Mutating a minibinder against a DUF4258 protein

The target is a bacterial DUF4258 domain-containing protein.

Target sequence: MLEVHDFTRHARERATARAFPPLVAELILDYGESRDAGDGARTYALTRASMRTLRHRAGPTLVKALEPYRSRNAYVIAAAGRVITCAYAPKPLFR

Starting binder sequence: MSEKVKKLEKAYNKQAKKMAKYIDKYLKTGGSEEEYEEPLEEFLLLFRIYIKELDKDEKEKAKQ

None of these binders has been made or tested; all structures and binding effects are computed predictions.

Step 1. True or false: A20L with I23F is predicted to cost the binder some binding. In the starting design, binder A20 rests on target T61, and binder I23 nestles among target P21, L23, V24, A65, L66 and Y69.

Result: True, the predicted loss is large, and the starting design remains the parent sequence. The variant cannot be placed reliably, perhaps because one or both larger side chains overcrowd a close fit.

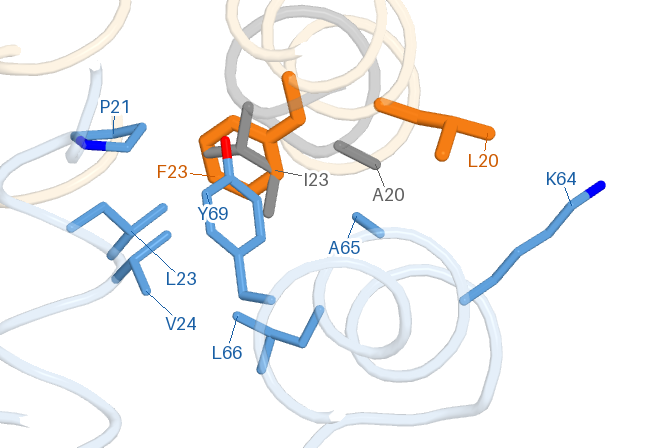
A20L and I23F near target P21, L23, A65 and Y69, with old side chains gray, new ones orange and target residues blue. Only one of the repeated predictions is pictured each time, with dashes for its possible hydrogen bonds; the description keeps to bonds found in a majority of the models.

Step 2. Could Y12F with I51S loosen the modelled grip? Binder Y12 lies against target A58 and hydrogen-bonds to its backbone, while binder I51 touches target R57.

Result: Yes, the modelled grip loosens greatly, and both mutations are dropped. No dependable complex emerges. Phenylalanine lacks tyrosine's hydrogen-bonding hydroxyl, a plausible cause, though I51S may contribute.

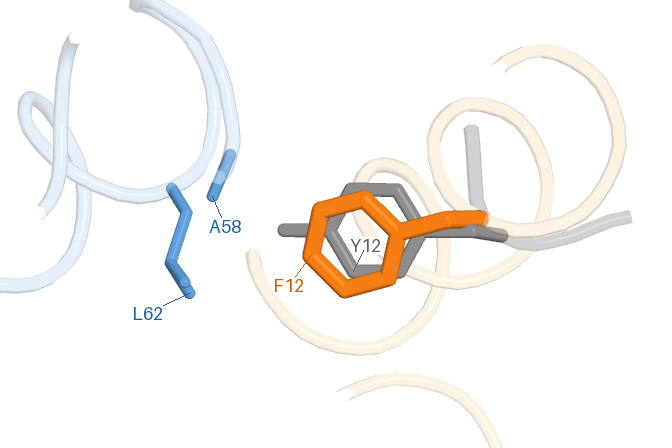
Y12F beside target A58 and L62.

Step 3. Is E37D with R48K a gain or a loss for predicted binding? Binder E37 forms a salt bridge with target R14, as binder R48 does with target E26 and D30.

Result: Seemingly neither; the prediction is a wash, and the parent sequence stays. Neither shorter side chain keeps a steady contact, suggesting that these salt bridges add little.

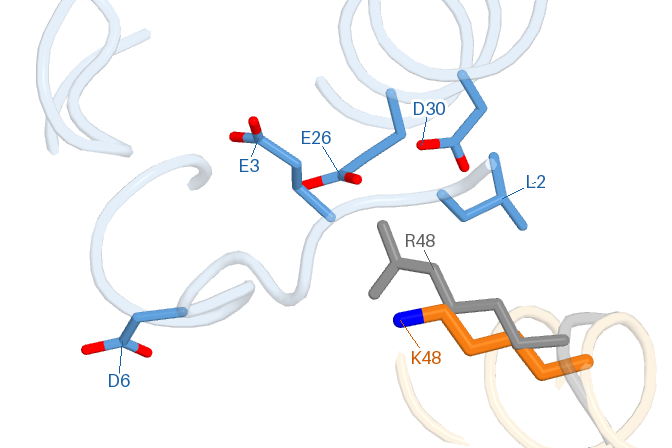
R48K near target E26 and D30.

Step 4. If R48K alone replaces the arginine paired with target E26 and D30, is the modelled complex more or less stable?

Result: About equally stable in the model, so R48 stays. The lysine only grazes target L2 and V4. Exposed charges are well solvated by water, which may explain why the salt bridges are dispensable.

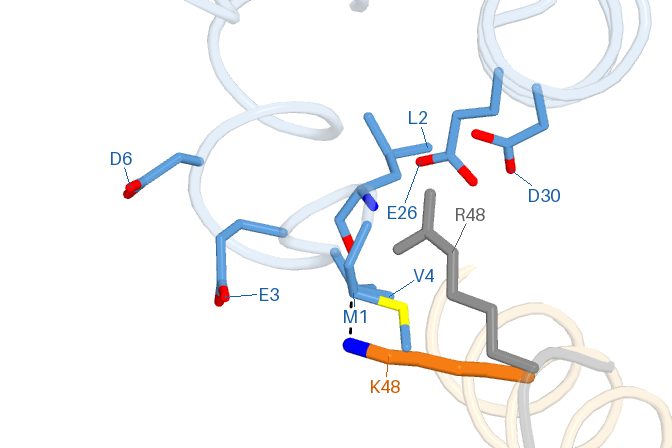
R48K with target L2, V4, E26 and D30.

Step 5. Which way does predicted affinity move with Y12E, which replaces the tyrosine hydrogen-bonded to target A58?

Result: Predicted affinity moves sharply downward, and the mutation is dropped. The binder finds no reliable position. This single change shows that position 12 matters, probably because glutamate supplies neither a ring for packing nor a hydroxyl donor.

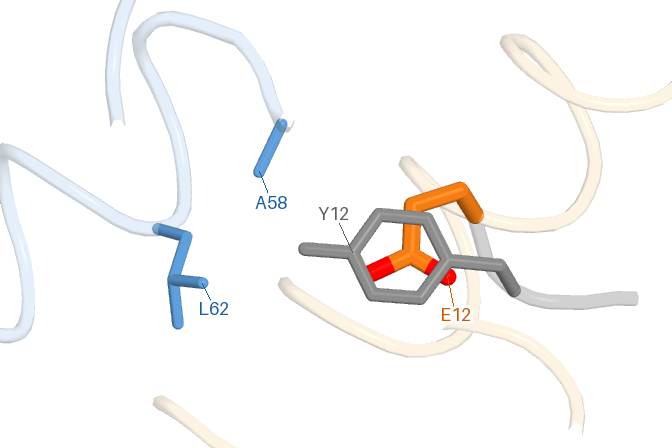
Y12E beside target A58 and L62.

Step 6. True or false: I51E, replacing the isoleucine against target R57, is expected to cost some binding.

Result: False; predicted binding is retained, and the parent sequence stays. Binder E51 hydrogen-bonds to target Y31, and binder Y26 picks up target A19. The new contacts may simply offset the lost one.

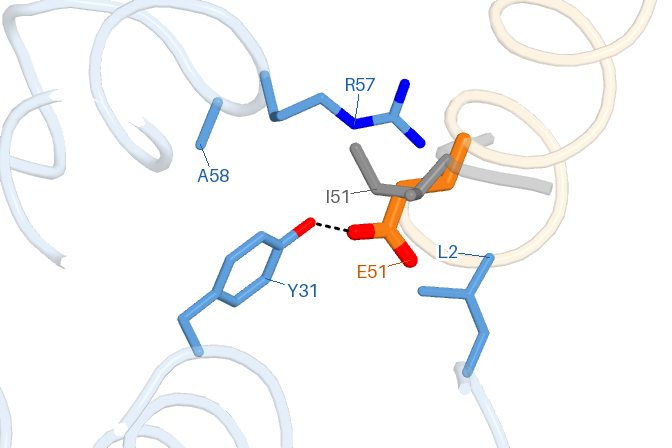
I51E near target Y31 and R57.

Step 7. Could I23L with E41K cost some of the modelled grip? Binder I23 sits among target P21, L23, V24, A65, L66 and Y69, while binder E41 has no steady partner.

Result: No, the modelled grip tightens, and both mutations enter the parent sequence. Binder L23 gives up target V24 and L66 but keeps the rest, including a backbone hydrogen bond to Y69. Binder K41 just brushes target V4. The contacts do not explain the gain or show which mutation supplies it.

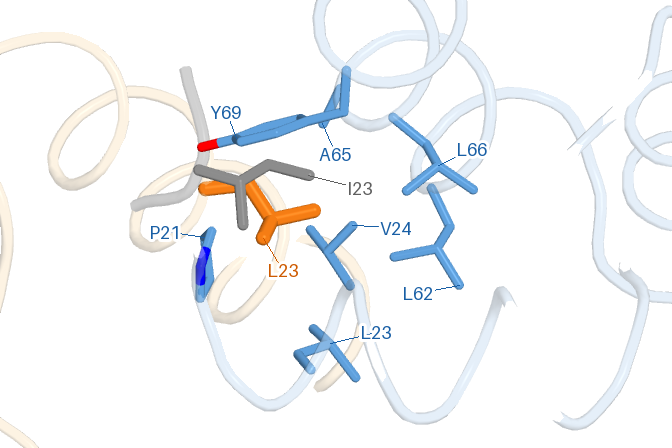
I23L among target P21, L23, A65 and Y69.

Step 8. Do K17M, F43W and Y50F add up to a predicted gain or loss? Binder F43 presses on target L23 and L62, while binder K17 and Y50 skim target T61 and R57, respectively.

Result: A predicted loss, so none is kept. The new residues touch the same partners, but binder Y22 and L40 lose target P21 and P22, respectively, and binder L27 loses a backbone hydrogen bond to target Y69. The bulky tryptophan may be nudging the surfaces apart.

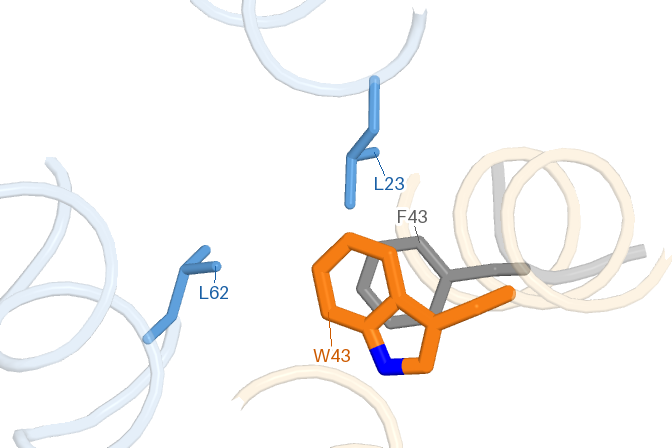
F43W beside target L23 and L62.

Step 9. With A16V, Y26V and L40F, is the modelled complex more or less stable? Binder A16 scarcely reaches target T61, binder Y26 covers target A19, F20 and P21, and binder L40 meets target P22 and L23.

Result: More stable in the model, and all three join the parent sequence. Binder V16 fits against target T61 and L62, binder V26 keeps target A19 and P21, and binder F40 adds target P21. Elsewhere, binder F47 takes over target L62 from binder F43, and binder I49 gains target L2. Fuller hydrophobic packing probably outweighs a few lost contacts, though no single mutation can be credited.

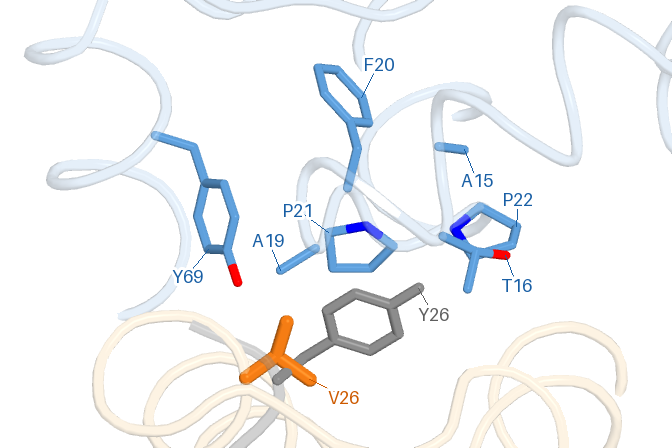
Y26V near target A19, F20 and P21.

Step 10. In which direction do Y12L and I49V move predicted affinity? Binder Y12 hydrogen-bonds to target A58, and binder I49 leans on target L2.

Result: Steeply downward in the prediction, so both are dropped. Binder L12 has no lasting contact, binder V49 hardly reaches target L2, and binder F47 loses target L62. Given step 5, the missing tyrosine is the likelier cause.

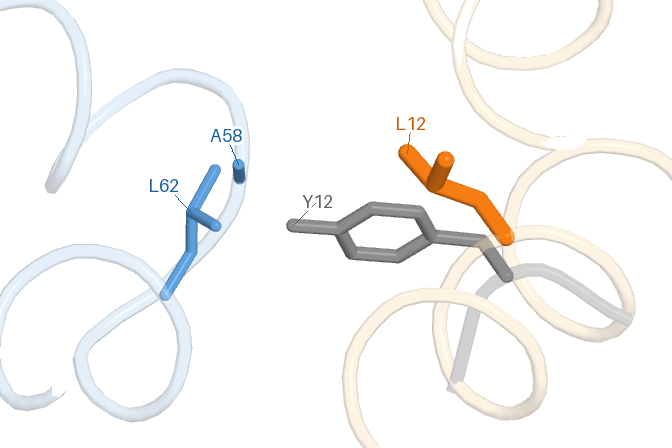
Y12L with target A58 and L62.

Step 11. True or false: V16D with F47M is predicted to weaken binding. Binder V16 touches target T61 and L62, and binder F47 lies among target L27, Y31, A58 and L62.

Result: True, much predicted binding is lost, and the parent sequence stays. No trustworthy arrangement is found. Burying a charge against leucine and removing a well-packed ring could each be costly.

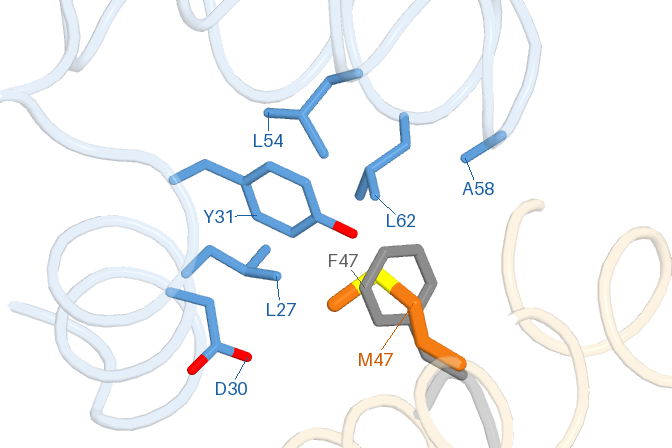
F47M, overlaid on the parent's pose, near target L27, Y31, A58 and L62.

Step 12. Could F43S with I51L weaken the modelled grip? Binder F43 contacts target L23, and binder I51 contacts target R57.

Result: Yes, the modelled grip loosens, and neither is kept. Binder L51 still meets target R57, but binder S43 holds nothing steadily, and binder L45 and I49 leave target L2. The small, polar serine probably leaves a hydrophobic gap.

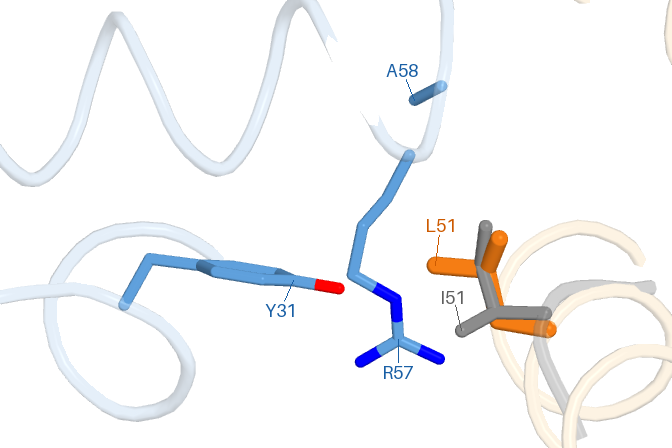
I51L near target Y31, R57 and A58.

Step 13. Would you call L27R with F43I a predicted gain or loss? Binder L27 rests on target P68, Y69 and R72, and binder F43 on target L23.

Result: A predicted loss, leaving the parent sequence unchanged. Binder R27 keeps target P68 and Y69 but loses R72, possibly through charge repulsion. Binder I43 has no steady partner, perhaps lacking the ring's reach, and binder L23 no longer packs against target Y69.

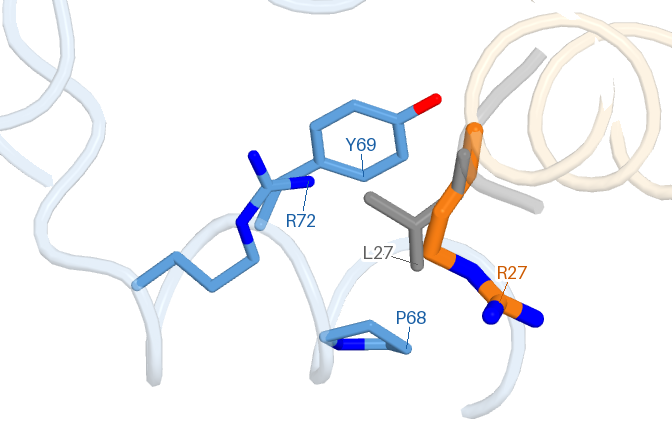
L27R beside target P68, Y69 and R72.

Step 14. If R48Y and I51Y go in, is the modelled complex more or less stable? Binder R48 touches target L2, hydrogen-bonds to the target's E3 backbone and pairs with its E26 and D30. Binder I51 meets target R57.

Result: Far less stable in the model, so both are dropped. The binder has no convincing placement. Since each position tolerates another substitution, crowding by the rings is a reasonable guess.

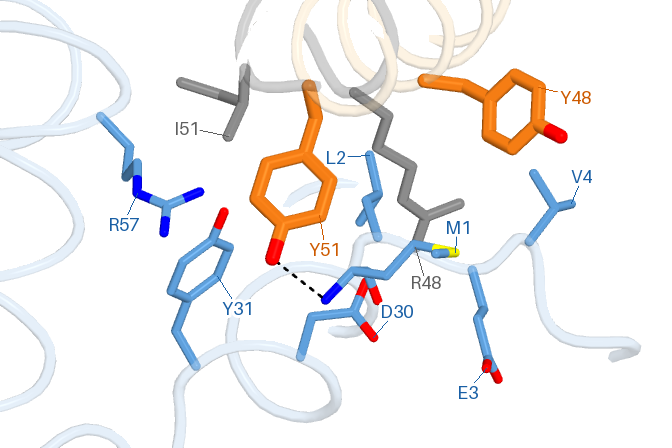
R48Y and I51Y near target L2, E3, D30, Y31 and R57.

Step 15. Where does predicted affinity go with F47L and I51D? Binder F47 spans target L27, Y31, A58 and L62, and binder I51 lies along target R57.

Result: Predicted affinity goes downward, and the parent sequence stays. Binder L47 retains only target A58. Binder D51 hydrogen-bonds to target Y31 and forms a salt bridge with target R57, while binder D55 loses its own. These polar contacts apparently cannot repay the lost aromatic packing.

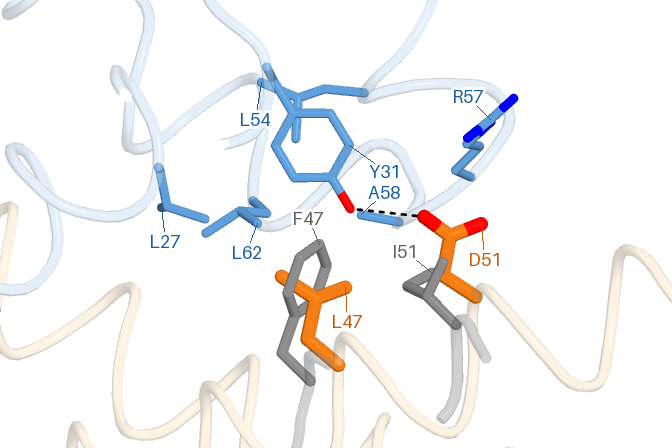
F47L and I51D among target L27, Y31, R57, A58 and L62.

Step 16. True or false: L45W with I51M is expected to reduce binding. Binder L45 touches target L2, and binder I51 touches target R57.

Result: False; predicted binding is about the same, and neither is adopted. Binder M51 keeps target R57, adds a backbone hydrogen bond to it and reaches target A58, but binder W45 and I49 lose target L2. Gains and losses may cancel.

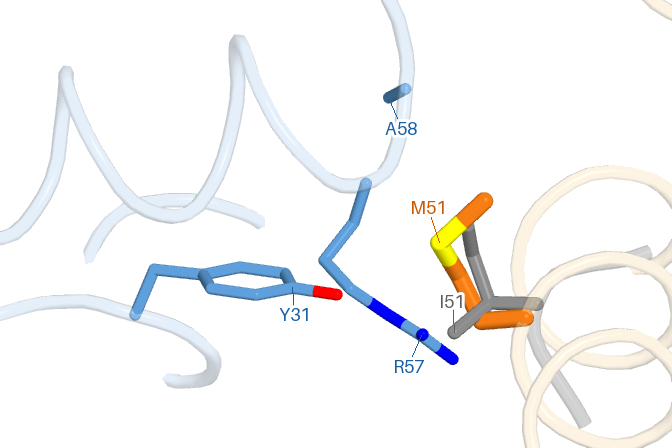
I51M beside target Y31, R57 and A58.

Step 17. Could V16S, L44E and L45E cost some of the modelled grip? Binder V16 meets target T61 and L62, binder L44 meets target V4, L23 and E26, and binder L45 meets target L2.

Result: Yes, the modelled grip loosens, and all are dropped. Binder S16 only grazes target T61, binder E45 has no steady partner, and binder E44 sits near the likewise negative target E26. Binder F47 also loses target Y31 and L62. Repulsion and poorer packing probably both contribute.

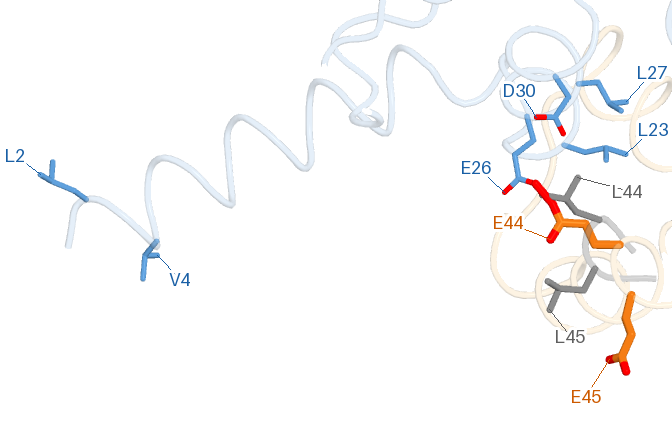
L44E and L45E near target L2, V4, L23 and E26.

Step 18. Is M19T, replacing a methionine that lies against target L23, a gain or a loss for predicted binding?

Result: A predicted gain, and it joins the parent sequence. Binder T19 only brushes target L23, but binder F43 regains target L62 and binder E37 forms a salt bridge with target R12, while binder F40 loses target P22. The smaller residue may let its neighbours settle better.

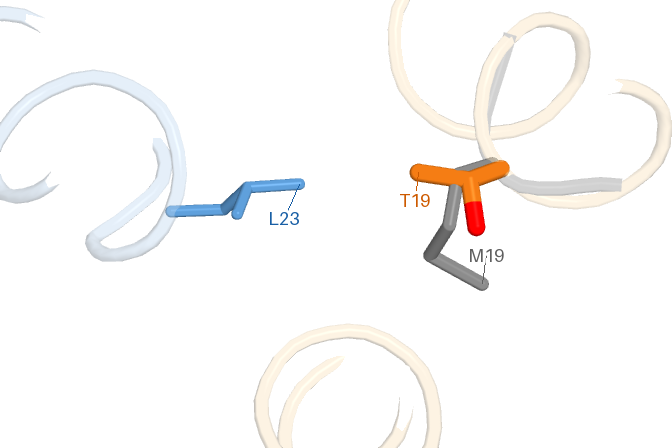
M19T beside target L23.

Step 19. With K4L and E33P, is the modelled complex more or less stable? Binder K4 has no steady target partner, while binder E33 touches and hydrogen-bonds to target T16.

Result: More stable in the model, and both are kept. Binder P33 lies against target A19, F20 and P21, and binder E34 takes over the hydrogen bond to target T16. Proline plausibly suits both this nonpolar patch and the start of the binder's second helix. Binder L4 makes no steady contact, though an indirect contribution is possible.

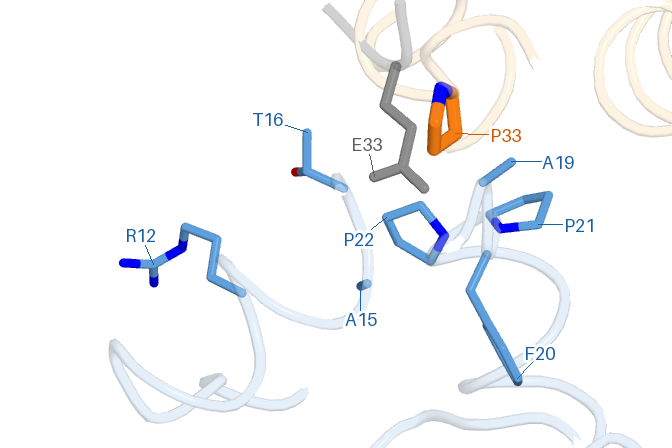
E33P near target T16, A19, F20 and P21.

The best design overall carries K4L, A16V, M19T, I23L, Y26V, E33P, L40F and E41K. It is predicted to bind far better than the start, with a confidently modelled interface.

Final binder sequence: MSELVKKLEKAYNKQVKKTAKYLDKVLKTGGSPEEYEEPFKEFLLLFRIYIKELDKDEKEKAKQ

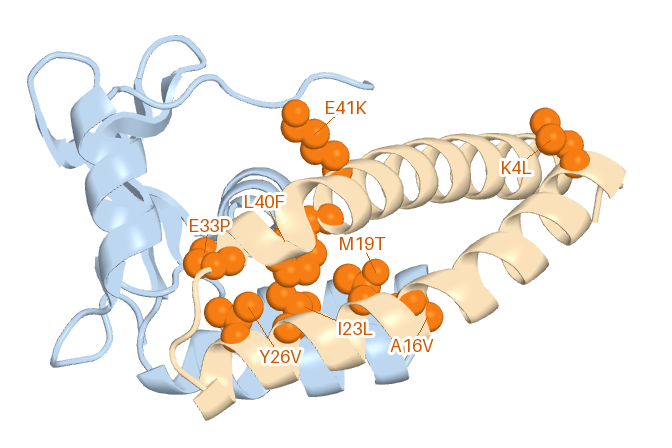
The whole final complex, with the target pale blue, the binder pale orange and side chains that differ from the start as orange spheres.

Against this target, the predictions favor a closely fitted hydrophobic face across both binder helices. The first helix needs tyrosine at 12, hydrogen-bonded to the backbone of target A58. It does well with valine at 16 against target T61 and L62, a small threonine at 19, valine at 26, and leucines at 23 and 27 around target Y69. On the second helix, the predictions favor proline at 33, leucine at 44, and phenylalanines at 40, 43 and 47, whose rings cover target P21, L23, L27, Y31 and L62. Binder positions 48 and 51 are more forgiving, and the salt bridges from 48 appear optional.

The predictions argue most clearly against replacing binder Y12. With less certainty, because those mutations come in groups, they also disfavor extra bulk at binder positions 20 and 23, polar residues at 16, replacing F43 or F47, tyrosines at 48 and 51, and like charges beside target E26 or R72.